Client: A tyrosine sits in a loop near the end of my target, a cystatin-type domain of rat kininogen-1. How does my nanobody meet it?

Target: VDSPELGPVLKHAVEHFNNNTKHTHLFALGEVKSADRQVVAGMNYQIIYSIVQTNCSKEDFPSLHEDCVPLPSGDDGECKGNAFVDIHKTIAGFSDSCEFYPGD

Starting nanobody: DVQLVESGGGLVQAGGSLRLSCAASGFTFGLSLLYWGRQAPGKGREWVSGIQIALDYPAYASSVKGRFTISRDNAKNTLYLQMNNLKPEDTALYYCAKREVKGRRPYDYWGQGTQVTVSS

The two are predicted to dock like this:
Amino acid sequence: VDSPELGPVLKHAVEHFNNNTKHTHLFALGEVKSADRQVVAGMNYQIIYSIVQTNCSKEDFPSLHEDCVPLPSGDDGECKGNAFVDIHKTIAGFSDSCEFYPGD
Amino acid sequence: DVQLVESGGGLVQAGGSLRLSCAASGFTFGLSLLYWGRQAPGKGREWVSGIQIALDYPAYASSVKGRFTISRDNAKNTLYLQMNNLKPEDTALYYCAKREVKGRRPYDYWGQGTQVTVSS
């Protein structure tokens, strides 16, 4: 969980979700519940993490920035992500599966 | 058991500064989404500033941006809020919080809070 490569994988995971979601607002990374890795001519990661809805609409903001704050009653999700980081430290594959839990 | 213990509040004149601390235990600090909130008398809770520790990605409410700075010390499992150029409107109970998904729903753990009072 203290891998220096974990940060870029987590950032990619959130960006991937935001780029593919039909939700109207950007989501930020919540708690990372677990992260595992395996050496396979590169590195495979399996991560379980939450995402939290922010006050930044996708219409107004192309990506997260420091003014995007979690909504108090916003929707949260829990995601399982799989990433492949190749020997050049490029994220060469990513997939996720997310379940949403409405606020209130 | 998640524990969040705030300190550093007090009485300060407008224009002054305070630094709040939140000692955290009972969870993996480096993987968490933590934040400061505040509640003024007769008002609802307001989200102030938060950080996802693993990404080192701070966020700020517009009312405090440029005046408040969130930071942390991972070795001490401690979250900080540096509050500069304080205004009477900043008077509130300030609390540290952890946001997670628990029981398939959003959940917040709260500290007891530390009082900040800004006089004119």

Consultant: Numbering each chain sequentially, that is target Tyr101, touched by binder Val101 and Arg104 in CDR3. CDR1 pairs with the backbone of target Val32, and CDR2 reaches a helix. All structures and outcomes here are model predictions, so experiments might show something different.

Client: What about asparagine in place of binder Gln52 and tyrosine in place of Arg99?

Consultant: That mutant ranks far lower than the start, our baseline. Gln52 hydrogen-bonds to target Gly30's backbone, and Arg99 pairs with target Asp76. The mutant has no reliable placement, so neither change can be singled out.

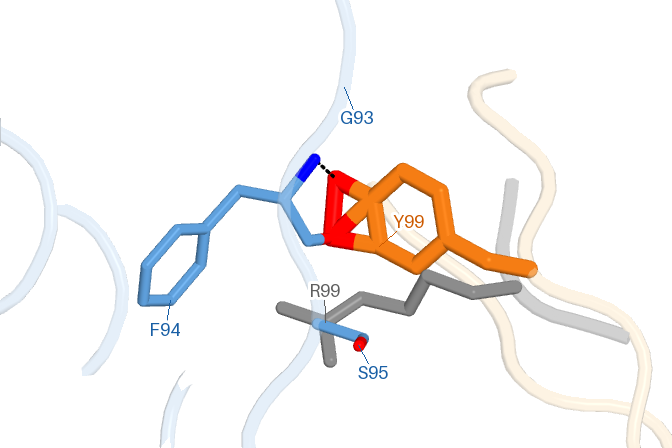
Tyrosine (orange) in place of Arg99 (gray), near target Gly93, Phe94 and Ser95 (blue), with the old binder overlaid on the new pose. Here and below, any dashes link polar atoms that lie close in one sampled model; only those that persist from model to model count as bonds in the text.

Client: Lysine in place of Arg104?

Consultant: It ranks about level. Either positive side chain pairs with target Glu99 and rests against target Tyr101.

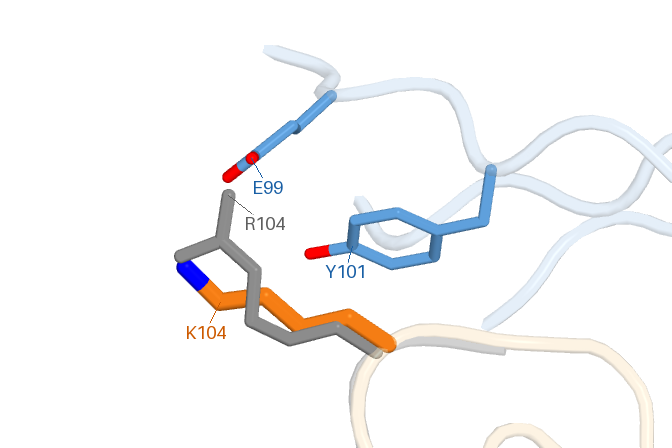
Lysine in place of Arg104, beside target Glu99 and Tyr101.

Client: Lysine, tyrosine, glutamine and histidine in place of Leu31, Arg99, Glu100 and Pro106, respectively?

Consultant: Together they rank worse. Tyr99 touches target Gly30, Val52 and Asp76, and His106 bonds to target Pro72. However, contacts with target Val1, Lys33 and Glu99 disappear, perhaps outweighing those gains.

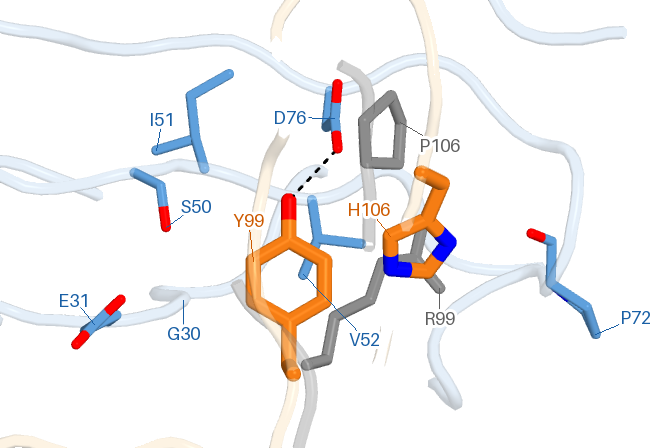
Tyrosine and histidine in place of Arg99 and Pro106, near target Val52, Pro72 and Asp76.

Client: Phenylalanine in place of CDR2's Tyr57, with lysine in place of Arg104?

Consultant: This ranks slightly higher and becomes the baseline. The ring still lies against target Leu64 and His65, without its hydrogen bonds. Lysine alone is neutral, suggesting the small gain involves dropping the hydroxyl.

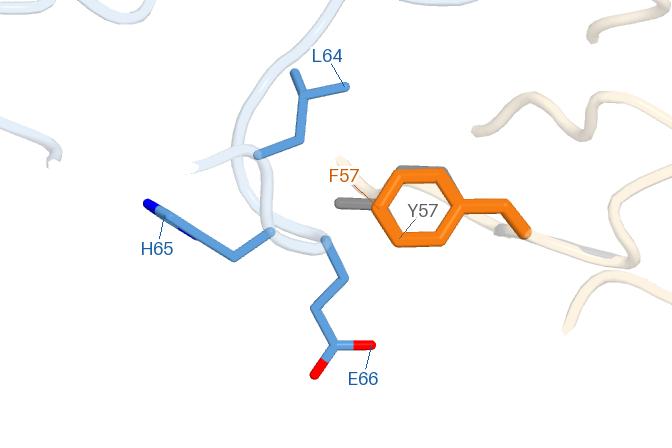
Phenylalanine in place of Tyr57, beside target Leu64 and His65.

Client: Tyrosine in place of CDR1's Leu33 and methionine in place of Gln52?

Consultant: The ranking hardly moves. Tyr33 trades target Val52 for Pro70. Met52 loses the backbone hydrogen bond but adds packing against target Ala28 and Leu64, possibly compensating.

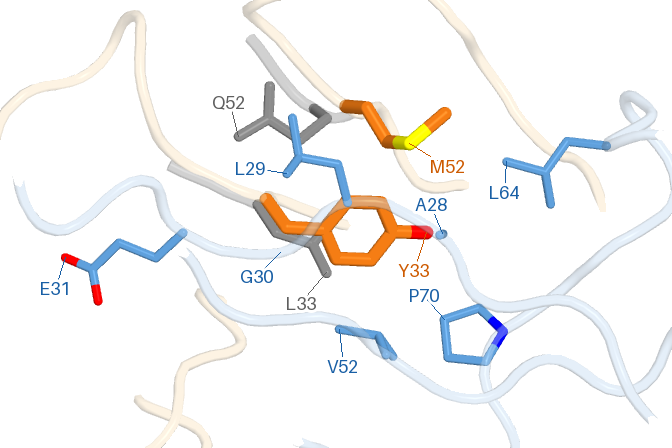
Tyrosine and methionine in place of Leu33 and Gln52, near target Ala28, Leu29 and Pro70.

Client: Proline in place of Thr28 and isoleucine in place of Pro58?

Consultant: They rank about the same. Before and after, binder position 28 has no lasting contact and position 58 only grazes target Glu66.

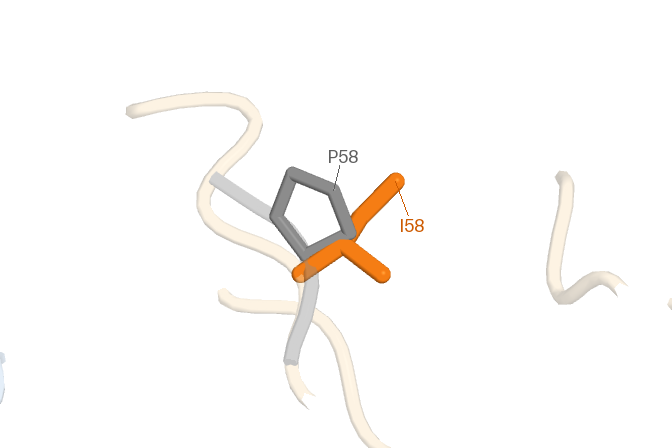
Isoleucine in place of Pro58, with no target residue near enough to draw.

Client: Leucine in place of Ala54, in CDR2?

Consultant: That ranks better and is carried forward. Alanine scarcely reaches the target helix, whereas leucine settles against its Leu6, Gly7 and Leu10. The longer side chain probably buries more nonpolar surface.

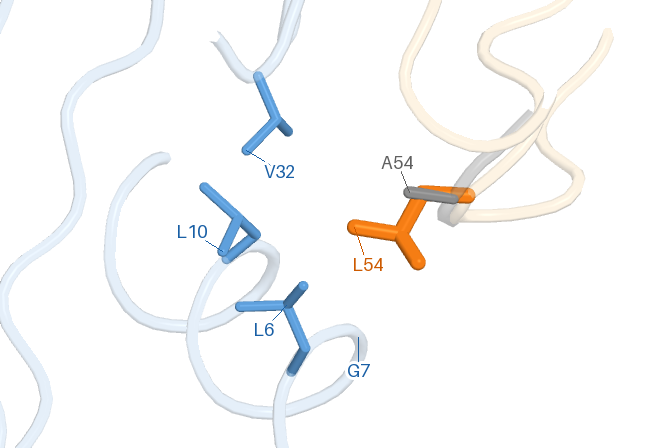
Leucine in place of Ala54, beside target Leu6, Gly7 and Leu10.

Client: Leucine in place of CDR3's Arg105?

Consultant: The rank is essentially unchanged. Arginine brushes target Tyr101, and leucine merely skims it and its neighbours, apparently burying little.

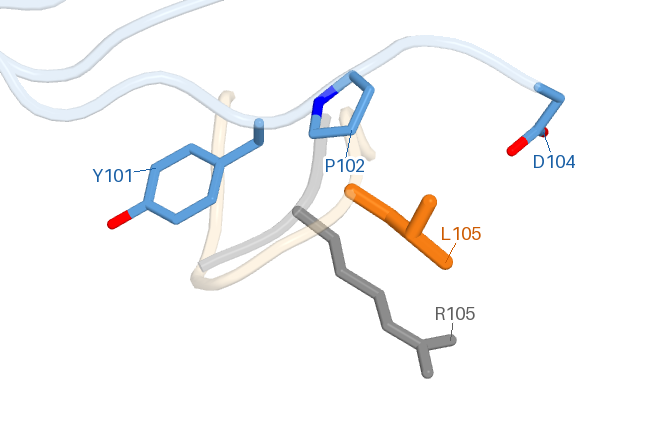
Leucine in place of Arg105, near target Tyr101, Pro102 and Asp104.

Client: Phenylalanine, asparagine, lysine and tyrosine in place of Gln52, Pro58, Ala59 and Lys104?

Consultant: This mutant ranks far worse. In the baseline, Gln52 meets target Leu29 and Gly30, Lys104 meets target Tyr101, and the other two are peripheral. No dependable complex emerges, so contacts cannot identify the cause.

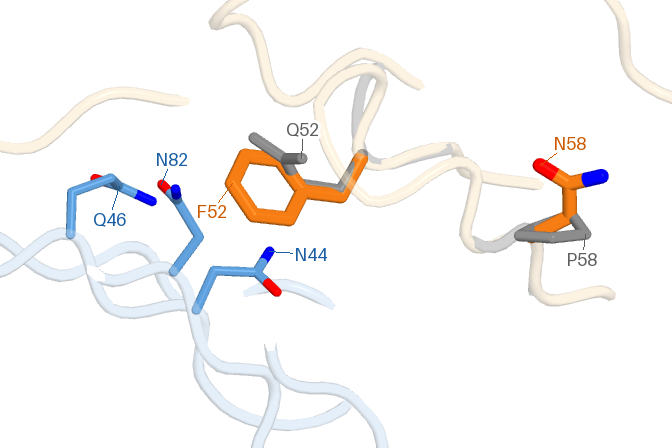
Phenylalanine and asparagine in place of Gln52 and Pro58, near target Asn44, Gln46 and Asn82, with the old binder overlaid on the new pose.

Client: Serine in place of the binder's Gly30?

Consultant: It ties with the baseline, roughly. Neither residue engages the target steadily from this CDR1 position.

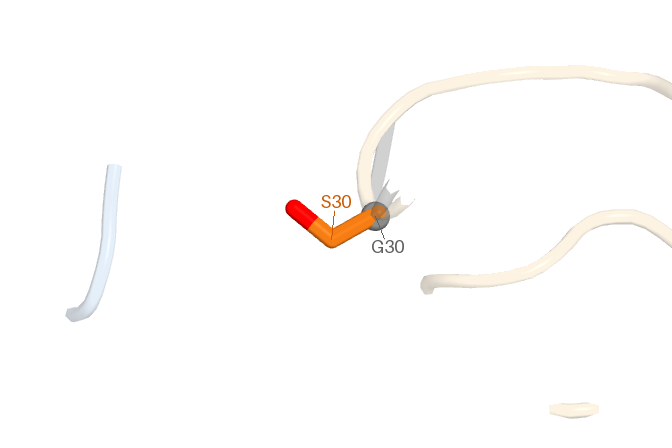
Serine in place of binder Gly30, with no target residue near enough to draw.

Client: Lysine in place of Pro58?

Consultant: Again the rank holds about steady. Like proline, lysine only grazes target Glu66; a nearby opposite charge does not guarantee a salt bridge.

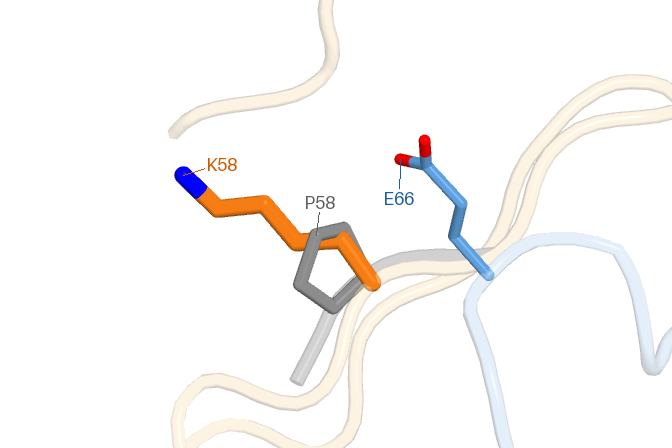
Lysine in place of Pro58, near target Glu66.

Client: Serine, lysine, tyrosine and isoleucine in place of binder Gly30, Pro58, Arg99 and Val101?

Consultant: The combination ranks higher, and all four join the baseline. Tyr99 exchanges the salt bridge to target Asp76 for a hydrogen bond and leans on target Val52. Ile101 keeps valine's contacts with target Lys33 and Tyr101. The first two changes are neutral alone, which points toward CDR3, but neither change there is isolated, and Tyr99 also appears in lower-ranking mutants.

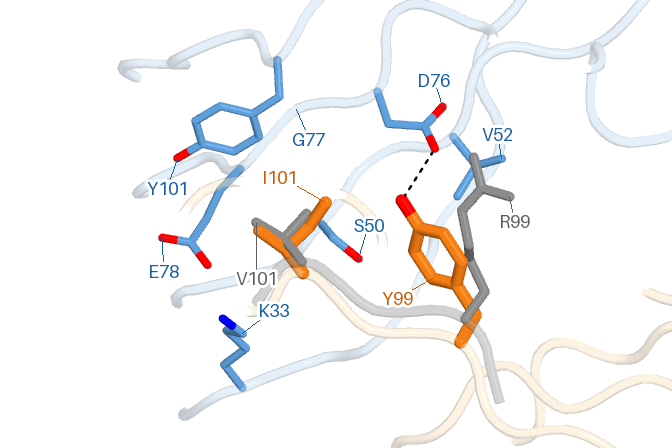
Isoleucine and tyrosine in place of Val101 and Arg99, near target Lys33, Val52, Asp76 and Tyr101.

Client: Valine, histidine, serine and arginine in place of Gln52, Lys98, Lys104 and Pro106?

Consultant: Those rank far lower. The salt bridges from the lysines to target Glu31 and Glu99 vanish, as does the hydrogen bond to target Gly30. Arg106's new bonds to the backbone of target Leu71 and Pro72 apparently cannot compensate.

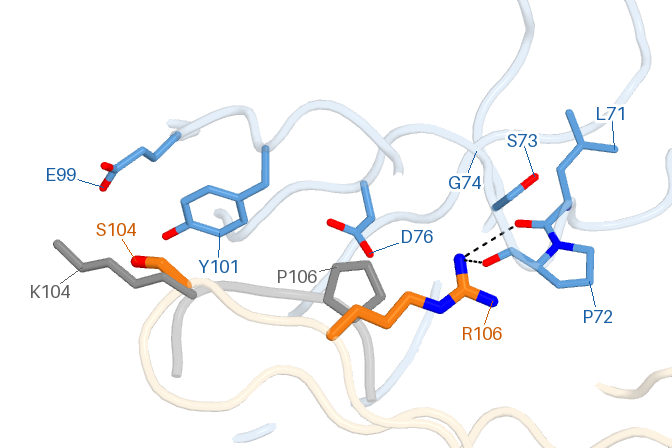
Arginine and serine in place of Pro106 and Lys104, near target Leu71, Pro72 and Glu99.

Client: Phenylalanine in place of Tyr99 and arginine in place of Glu100?

Consultant: The pair ranks worse. Phe99 cannot hydrogen-bond to target Asp76 and moves to target Pro70 through Pro72. Arg100 pairs with target Asp104, whereas Glu100 sits against like-charged target Glu31. Contacts with target Val1 and Glu66 are lost, so the binder may be shifting unfavorably.

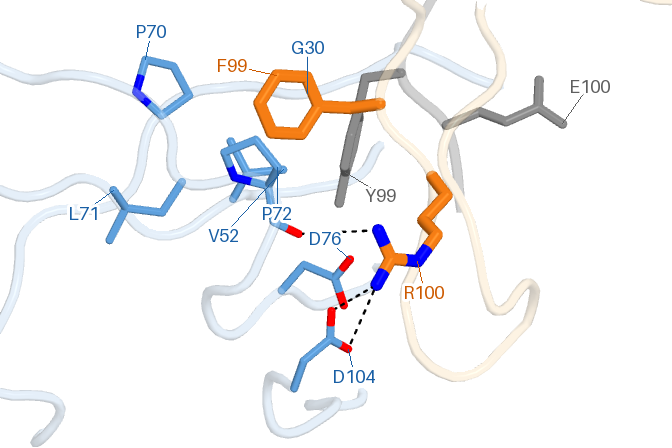
Phenylalanine and arginine in place of Tyr99 and Glu100, near target Pro72, Asp76 and Asp104.

Client: Aspartate in place of both binder Gly103 and Lys104?

Consultant: That ranks lower. Position 103 still makes no steady contact, while position 104 loses target Glu99 and Tyr101 and approaches target Glu78. Negative charge probably suits this acidic patch poorly.

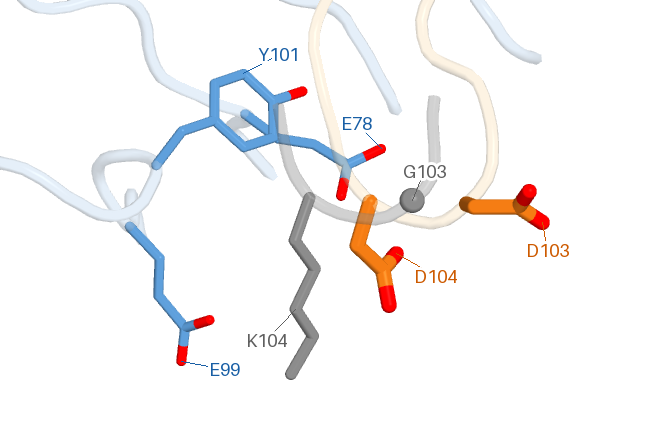
Aspartates in place of binder Gly103 and Lys104, near target Glu78, Glu99 and Tyr101.

Client: Glutamine, tyrosine, asparagine and methionine in place of Leu33, Phe57, Glu100 and Pro106?

Consultant: This ranks far below the baseline. The old residues touch target Gly30, Leu64, His65, Glu31 and Asp76, but the mutant's placement is too uncertain to explain the drop.

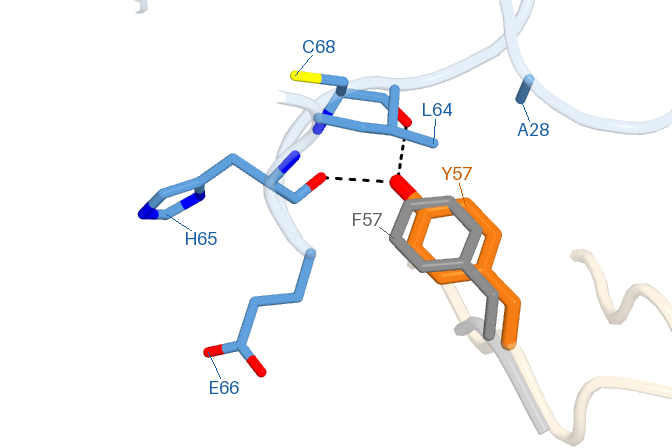
Tyrosine in place of Phe57, near target Leu64, His65 and Glu66.

Client: Which design ranks best overall?

Consultant: The one carrying Ser30, Leu54, Phe57, Lys58, Tyr99, Ile101 and Lys104. It ranks far higher than the start, with a confidently predicted interface.

Final nanobody: DVQLVESGGGLVQAGGSLRLSCAASGFTFSLSLLYWGRQAPGKGREWVSGIQILLDFKAYASSVKGRFTISRDNAKNTLYLQMNNLKPEDTALYYCAKYEIKGKRPYDYWGQGTQVTVSS

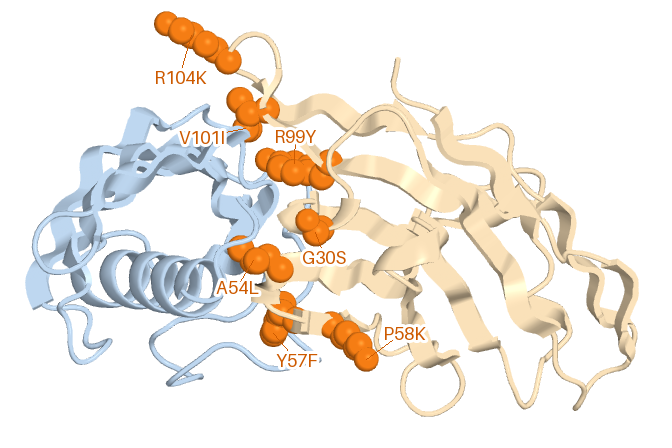
The final complex, target pale blue and binder pale orange, with side chains differing from the start as orange spheres.

Client: So what does this target want?

Consultant: The predictions favor nonpolar CDR2 side chains: Leu54, the clearest single gain, and Leu55 on the target helix, with Phe57 against target Leu64 and His65. Binder Leu31, Gln52 and Tyr60 bond to the target's backbone, while framework Trp47 covers target Val69 and Pro70.

In CDR3, they favor positive charges at 98 and 104 facing target Glu31 and Glu99, tyrosine at 99 reaching target Val52 and Asp76, and a branched hydrophobic residue at 101 against target Tyr101.

They disfavor aspartates at binder 103 and 104, and mostly disfavor replacing several contacting residues at once, though those grouped changes leave individual blame uncertain. Changes confined to the fringe make little predicted difference.